# Antibody Fv design against a PAAR domain-containing protein

The target is a PAAR domain-containing protein from Actinomycetes.

Target sequence: MGKPVARMNDPVTGTDIHIVLVPSATGTVPTPLPHPYAGRIVGGCVTSVLVNGQPVAVDGSTSQLNSPHIPQGGSFSRPPTGTGRVVAGPCRVLAGGQRLACLGDQVITCNDPVDAPTSTITAASTNVVAG

Starting Fv, numbered sequentially along each chain (H: heavy, L: light; target residues take no prefix): VH: EVQLVESGGGLIQPGGSLRLSCAASGLISDFIIDSWVRQAPGKGLEWVSVIYFLGITGYADSVKGRFTISRDNSKNTLYLQMNSLRAEDTAVYYCARVYLLIPSWGQGTLVTVSS VL: DIQMTQSPSSLSASVGDRVTITCQASQDSDNVFNWYQQKPGKAPKLLIYDTDKLQTGVPSRFSGSGSGTDFTFTISSLQPEDIATYYCQQWDAALLTFGQGTRLEIK

The two are predicted to dock like this:
């Protein structure tokens, strides 16, 4: 059974962990804190293949946060990039030589100390599926 | 400071199984990244597996389907379950822990897979 | 898949020499980049983390630099105790990748 095909502008959601420097009596305390990732696929899509009028997303398509992360209680140790990179699942269908991305595929989003696959494509085409 | 001690290595025949443990002391946090790295005799360092915060795992292609990384936060202990062992899995296995960008390493445990 | 090319694979130098080791990643992925020293029979020892940050207790003759895909490790004045194999290491998402190592010996 196929999965809905992901496209440019489809939502990417998850959780980013970023280190926040929280003030204390002796300076700052580096504190890892969760930050909701809410973004969308913005690039690296195959413009020659449209699904519901949008370029199809593939392995390596990029995402971007809709709004920058806000460091509650301090400042970021490293500025969050807000970026993500789609890791397409084991779909056998290709577009532009790349594996199609689908609903539920992982997205490697900005995290500290390293980017991590803590986000997913959470909505996709309502009527086009790929197996 | 984090200290890591590996155990569970030994001699095993091809096709066998071992479970490695890595006991951590010092730091307790939900926001750590743990990994297993191995080094075959006379060879370089090779990543084996990682477990992120939120329980997300990754594996090198050479071990996918055979090895399973896990972590018991209540015991502050990292595990590597190794199944279907092959001669090429012979190596010193290190655990490593990253907190706040800084990795700490254990001293390693030897796994030998030989008939 | 990200691949690491470390150069040179072996190096002989005299005490007091400046030593340079390079690593090139196959693609730029905004990753954490580390350098390790390993002596025979010992675990790897972190020297440089996050490109250019010196680990506590590491002598200041060690340094790192780089950006994008090109990273450099330098020993400003080689000491006898620096005989070891040096590894670069990249961390990108769930993947850790090591260079193949550079064996450093005294002439």

All structures and outcomes here are computed predictions, untested by experiment.

## 1. L:Trp91Gln

Glutamine in place of L:Trp91, in CDR-L3, is disfavored by the calculation. The tryptophan lies against Val114 in a target loop, whereas the mutant cannot be placed reliably on the target. The starting design may depend on this large nonpolar side chain, and it remains the incumbent.

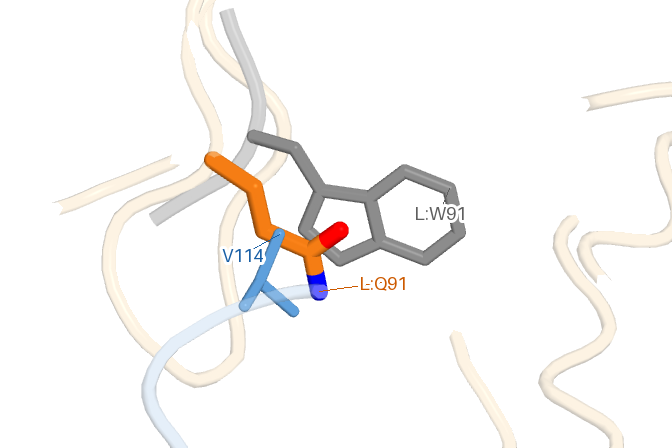
Glutamine replaces L:Trp91 near Val114, with the old side chain gray, the new one orange and the target blue. Only one of the repeated predictions is pictured each time, with dashes for its possible hydrogen bonds; the discussion ignores those that don't recur across predictions.

## 2. H:Tyr52Thr, H:Tyr99Leu, H:Leu100Thr

Threonine in place of H:Tyr52 (CDR-H2), with leucine for H:Tyr99 and threonine for H:Leu100 (CDR-H3), makes the modelled interaction much weaker. In the incumbent, H:Tyr52 covers Val114 and Ala116, H:Tyr99 meets Pro32, and H:Leu100 spans Ile19, Pro30 and Pro32. The mutant has no dependable pose. Shrinking all three side chains plausibly removes too much nonpolar surface, though their separate effects are unknown.

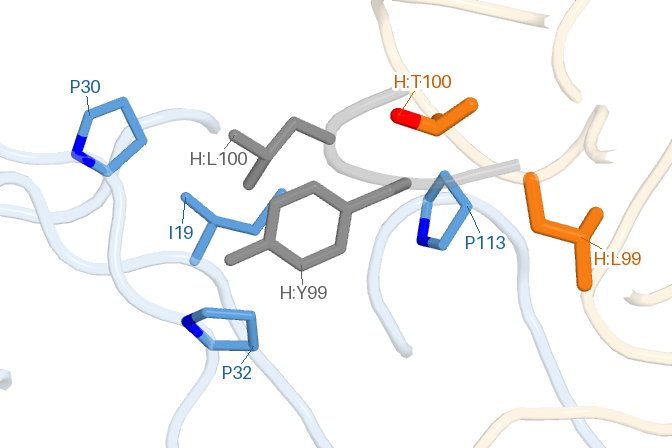
H:Leu99 and H:Thr100 near Ile19, Pro30, Pro32 and Pro113, with the mutant overlaid on the earlier pose.

## 3. H:Phe31Tyr, H:Ile56Tyr, H:Leu100Ser

Tyrosines in place of H:Phe31 (CDR-H1) and H:Ile56 (CDR-H2), plus serine for H:Leu100, leave predicted binding about level, and the incumbent stays. Each tyrosine inherits its predecessor's partners: Ile17, Pro32 and Pro34 for H:Tyr31, and Pro117 and Thr118 for H:Tyr56. The serine only grazes the leucine's patch, but H:Leu101 now reaches Ile19 and may compensate.

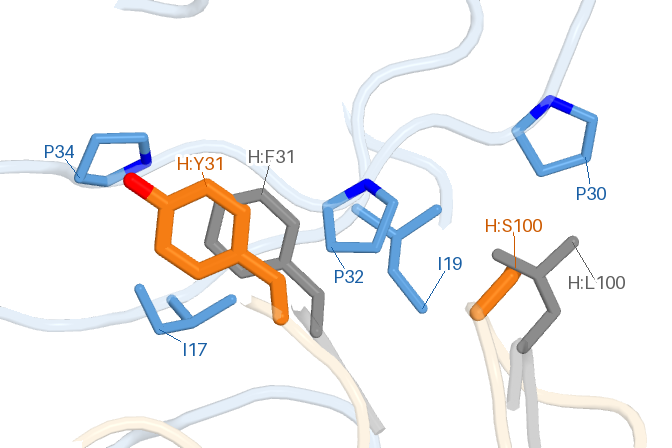
H:Tyr31 and H:Ser100 beside Ile17, Ile19, Pro30, Pro32 and Pro34.

## 4. L:Ser29Tyr

The calculation is essentially indifferent to tyrosine in place of L:Ser29, in CDR-L1. The serine has no lasting partner, while the ring rests against Arg85. Elsewhere, H:Phe53 picks up Ala116 and H:Leu100 loses Pro32, so the changes may cancel. The substitution is not kept.

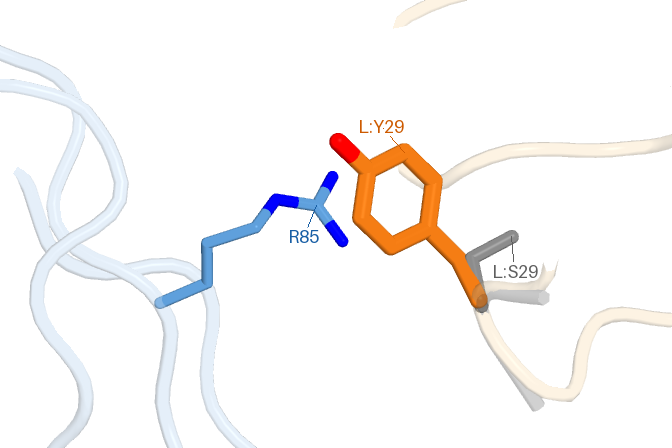
Tyrosine replaces L:Ser29 next to Arg85.

## 5. H:Phe53Tyr, H:Leu100Ala, L:Val32Tyr

Tyrosine in place of H:Phe53 (CDR-H2), alanine for H:Leu100 and tyrosine for L:Val32 (CDR-L1) are together predicted to boost binding greatly. All three carry forward in the new incumbent.

H:Tyr53 keeps the ring contact with Ile17 and adds a hydrogen bond to the Asp112 backbone, which phenylalanine's side chain cannot make. L:Tyr32 lies on Pro113, where the valine met Val114; aromatic faces generally pair well with proline rings. H:Ala100 retains only Pro30, and the salt bridge from L:Asp92 to Arg85 disappears. The tyrosines may outweigh these losses, but no substitution is isolated here.

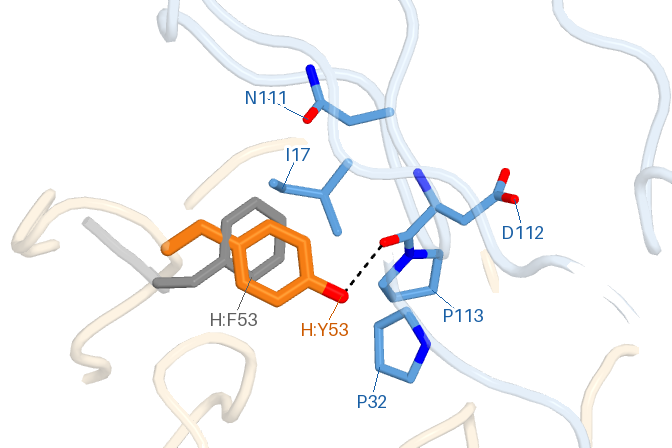
Tyrosine replaces H:Phe53 among Ile17, Pro32, Asn111, Asp112 and Pro113.

## 6. H:Phe31Tyr, H:Tyr53Pro, L:Asp92Gly

With tyrosine in place of H:Phe31, proline for H:Tyr53 and glycine for L:Asp92 (CDR-L3), the modelled interaction gets weaker. H:Tyr31 preserves the phenylalanine's contacts, and L:Gly92 skims Val114 as the aspartate does. Proline is the likeliest cause, since it gives up both Ile17 and the Asp112 hydrogen bond. H:Tyr52 also loses Ala116, and a new backbone hydrogen bond between L:Asn31 and Arg78 does not rescue the mutant.

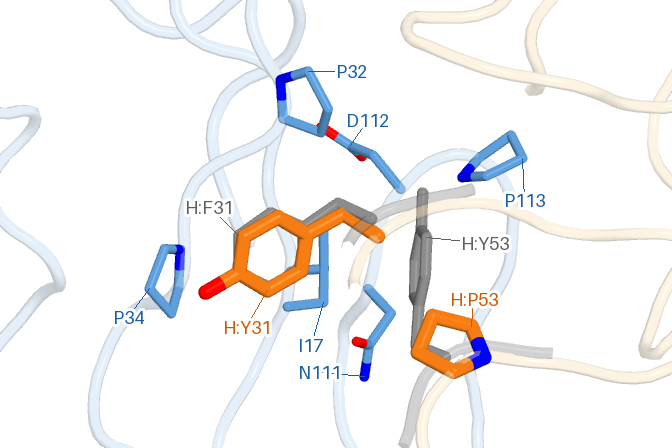
H:Tyr31 and H:Pro53 with Ile17, Pro32, Pro34 and Asn111 to Pro113.

## 7. H:Tyr52Lys, H:Ile56Met

Lysine in place of H:Tyr52 and methionine in place of H:Ile56 are predicted to diminish binding sharply. The incumbent's tyrosine hydrogen-bonds to the Val114 backbone and touches Ala116, while its isoleucine covers Pro117 and Thr118. The mutant's placement is uncertain. Trading a rigid ring for a flexible, charged chain probably suits this largely nonpolar stretch poorly, although methionine may contribute.

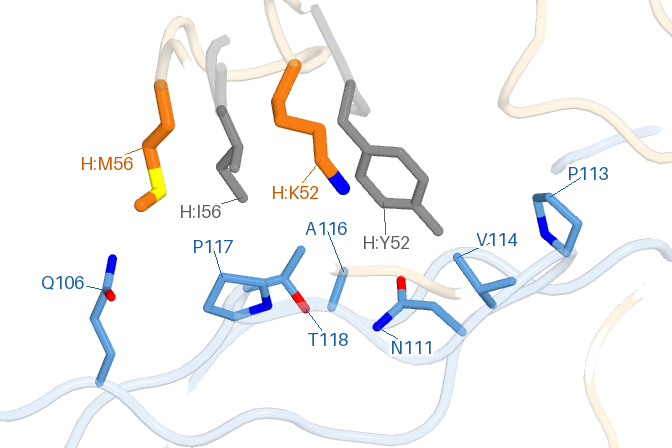
H:Lys52 and H:Met56 near Val114 and Ala116 to Thr118, with the mutant overlaid on the earlier pose.

## 8. H:Leu101Tyr, L:Ala94Leu

The calculation favors tyrosine in place of H:Leu101 (CDR-H3) combined with leucine for L:Ala94 (CDR-L3), and both join the incumbent. H:Tyr101 holds the leucine's Pro113 contact, extends to Ile19 and Asp112, and hydrogen-bonds to Ser77. L:Leu94 reaches Pro117, where alanine had no steady partner. Meanwhile, H:Tyr53 switches its hydrogen bond from Asp112 to Asn111 and touches Thr118. Both larger side chains appear to fill unused space, and either could drive the gain.

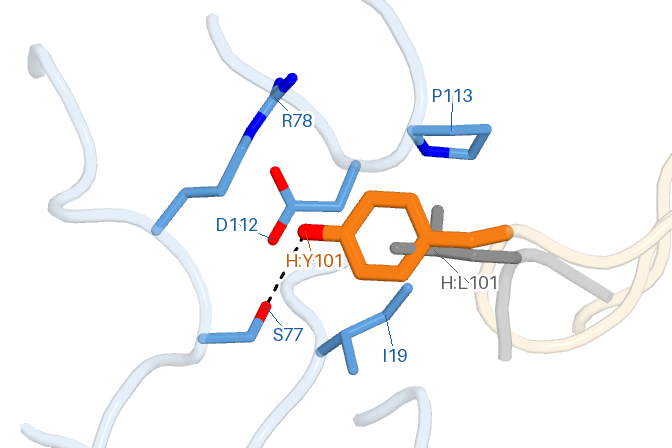
Tyrosine replaces H:Leu101 among Ile19, Ser77, Arg78, Asp112 and Pro113.

## 9. H:Tyr53Ile, L:Leu94Tyr

Isoleucine in place of H:Tyr53 and tyrosine in place of L:Leu94 make little difference to predicted binding, so neither is adopted. L:Tyr94 still meets Pro117. H:Ile53 keeps Ile17 and adds Pro32, but loses Thr118 and the Asn111 hydrogen bond. The Fv also shifts: H:Phe31 leaves Ile17, Pro32 and Pro34, while H:Asp30 reaches Pro32 and H:Ile32 meets Ile19 and Pro32. This alternative packing may offset the losses.

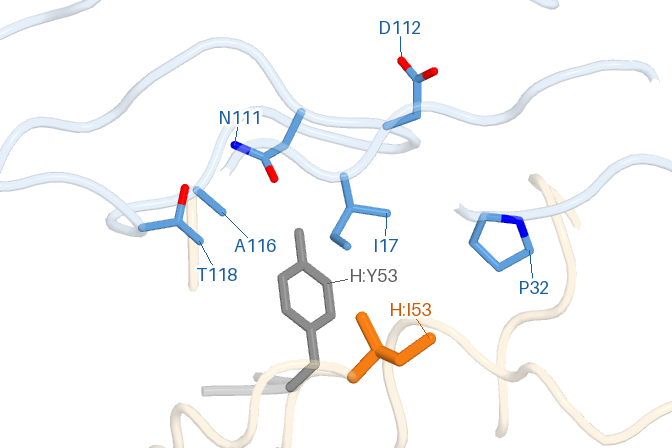
Isoleucine replaces H:Tyr53 near Ile17, Pro32, Asn111 and Thr118.

## 10. L:Trp91Gln

Glutamine in place of L:Trp91, now on the updated incumbent, makes the modelled interaction stronger and is carried forward. It keeps the tryptophan's Val114 contact but not Pro113. H:Tyr52 gains packing on Val114 and a hydrogen bond to its backbone. H:Tyr53 returns to the Asp112 backbone, leaving Asn111 and Thr118, and H:Ala100 loses Pro32.

The same substitution was disfavored in mutant 1. With L:Tyr32 and H:Tyr101 now present beside Pro113, the tryptophan may be dispensable, and a slimmer residue may let CDR-H2 settle against the loop.

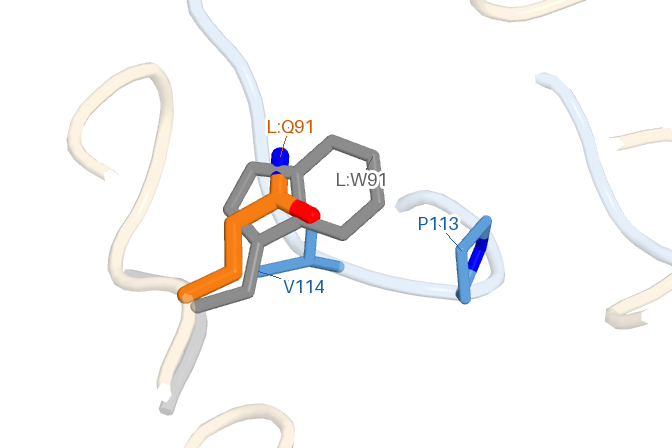
Glutamine replaces L:Trp91 beside Pro113 and Val114.

## 11. H:Tyr53Trp, H:Ala100Ser

Tryptophan in place of H:Tyr53, paired with serine for H:Ala100, is strongly disfavored by the calculation. The tryptophan touches Ile17 and Thr118 but lacks the Asp112 hydrogen bond, and serine makes only glancing contacts where alanine rested on Pro30. H:Tyr52 loses its hold on Val114, and H:Ile56 loses Thr118. Since H:Ser100 was tolerated in mutant 3, the bulky indole unsettling CDR-H2 is the more plausible cause, though the backgrounds differ.

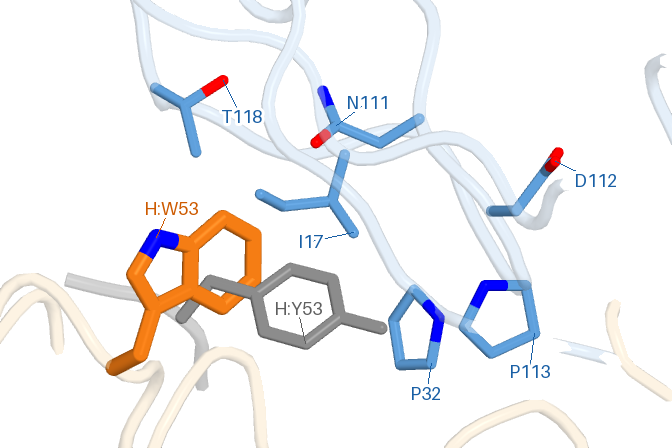
Tryptophan replaces H:Tyr53 near Ile17, Asp112 and Thr118.

## 12. H:Tyr53His, H:Tyr99Gly

Predicted binding falls steeply with histidine in place of H:Tyr53 and glycine in place of H:Tyr99. Histidine keeps Ile17 but contacts and hydrogen-bonds to Asn111 instead of Asp112. Glycine removes the ring that covered Pro32 and may loosen CDR-H3. H:Tyr52 again lets go of Val114, while H:Tyr101 packs closer to Ser77. Either substitution could account for the drop.

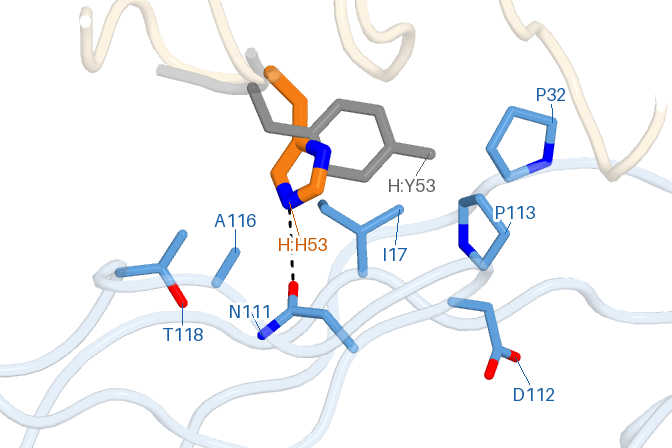
Histidine replaces H:Tyr53 near Ile17, Asn111 and Asp112.

## 13. H:Tyr53Arg, L:Tyr32Ile

Arginine in place of H:Tyr53 and isoleucine in place of L:Tyr32 yield a far weaker modelled interaction. Arginine merely brushes Ile17 and Pro32, without the Asp112 hydrogen bond, and L:Ile32 retains Val114 but loses Pro113. The pose moves, taking H:Phe31 off its patch as H:Ile32 comes onto Ile17, Pro32 and Pro113. A shift also occurred without penalty in mutant 9, so the charge beside nonpolar residues or the missing light-chain ring may matter more.

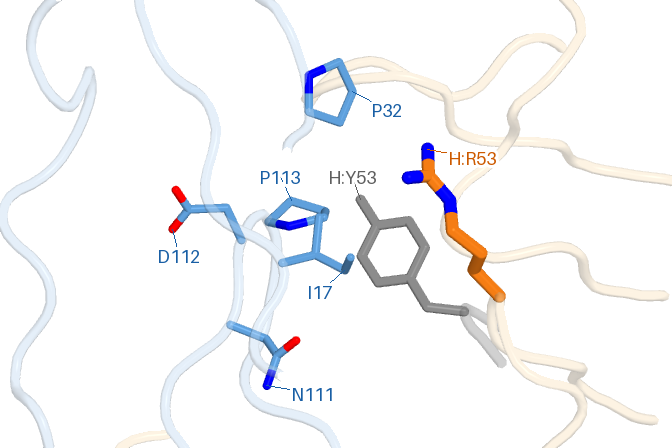
Arginine replaces H:Tyr53 near Ile17, Pro32 and Asp112.

## 14. L:Ala93Asn

Asparagine in place of L:Ala93, in CDR-L3, leaves the modelled interaction roughly unchanged and is not retained. Alanine sits at the fringe of Ile108, Val114 and Asp115. Asparagine makes firmer contact with Ile108, but its amide finds no hydrogen bond to the target, which may explain the lack of benefit.

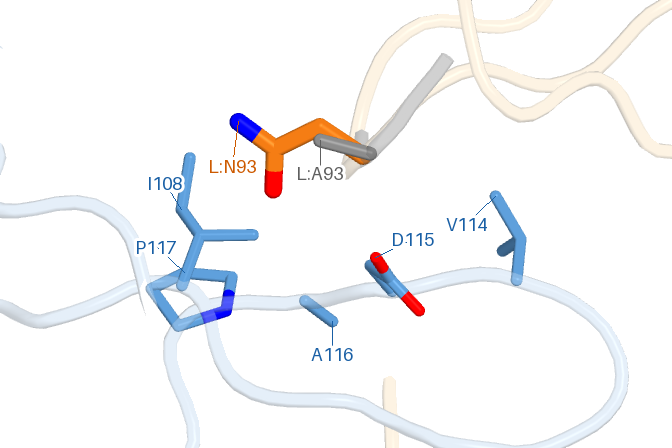
Asparagine replaces L:Ala93 near Ile108, Val114 and Asp115.

## 15. H:Phe31Tyr, H:Tyr53Phe, L:Gln91Trp

Tyrosine in place of H:Phe31, phenylalanine for H:Tyr53 and tryptophan for L:Gln91 are predicted to diminish binding. H:Tyr31 again keeps the same partners. H:Phe53 touches Ile17 and Thr118 but has no hydroxyl for the Asp112 backbone. L:Trp91 adds Pro113 to its Val114 contact and H:Tyr101 gains Asp112, yet H:Tyr52 loses its Val114 packing and hydrogen bond. This fits mutant 10 in reverse, although the missing hydroxyl may also contribute.

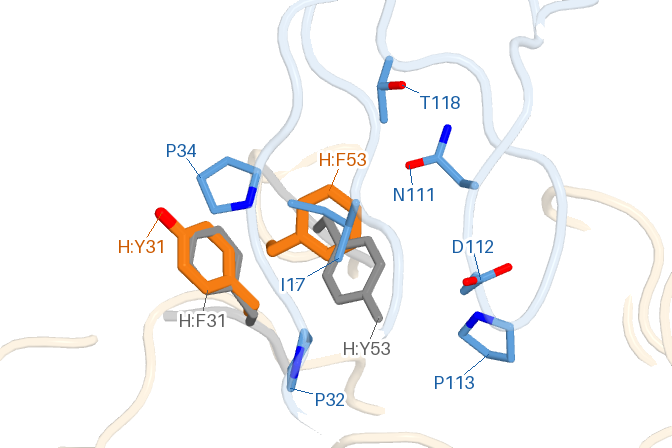
H:Tyr31 and H:Phe53 with Ile17, Pro32, Pro34, Asp112 and Thr118.

## What the predictions favor

The best design is mutant 10, with a confidently modelled interface and much stronger predicted binding than the start. It carries H:Tyr53, H:Ala100, H:Tyr101, L:Tyr32, L:Gln91 and L:Leu94.

Final Fv: VH: EVQLVESGGGLIQPGGSLRLSCAASGLISDFIIDSWVRQAPGKGLEWVSVIYYLGITGYADSVKGRFTISRDNSKNTLYLQMNSLRAEDTAVYYCARVYAYIPSWGQGTLVTVSS VL: DIQMTQSPSSLSASVGDRVTITCQASQDSDNYFNWYQQKPGKAPKLLIYDTDKLQTGVPSRFSGSGSGTDFTFTISSLQPEDIATYYCQQQDALLLTFGQGTRLEIK

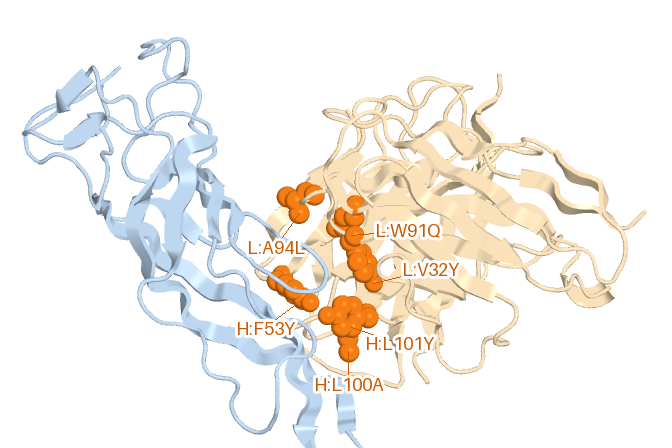
The final complex, with the target pale blue, the binder pale orange and side chains that differ from the start as orange spheres.

The predictions favor covering two largely nonpolar surfaces. On the strand residues Ile17, Ile19, Pro30, Pro32 and Pro34, they favor the rings of H:Phe31 and H:Tyr99, with room for a small residue at H:100. On the loop from Asp112 to Thr118, H:Ile33, L:Tyr32 and H:Tyr101 meet Pro113, while aliphatic H:Leu54, H:Ile56 and L:Leu94 cover the Pro117 and Thr118 end.

Tyrosine appears especially suitable where it can both pack and hydrogen-bond: H:Tyr52 to the Val114 backbone, H:Tyr53 to the Asp112 backbone and H:Tyr101 to Ser77. Glutamine is favored over tryptophan at L:91 only in the later, tyrosine-rich background. Extra contacts from L:29 or L:93 bring no clear predicted gain.

The calculations argue against replacing H:Tyr52 or H:Tyr99, removing the ring at L:32, or putting proline, tryptophan, histidine, arginine or phenylalanine at H:53. Each of these cautions comes from mutants with several substitutions, so the individual penalties remain uncertain.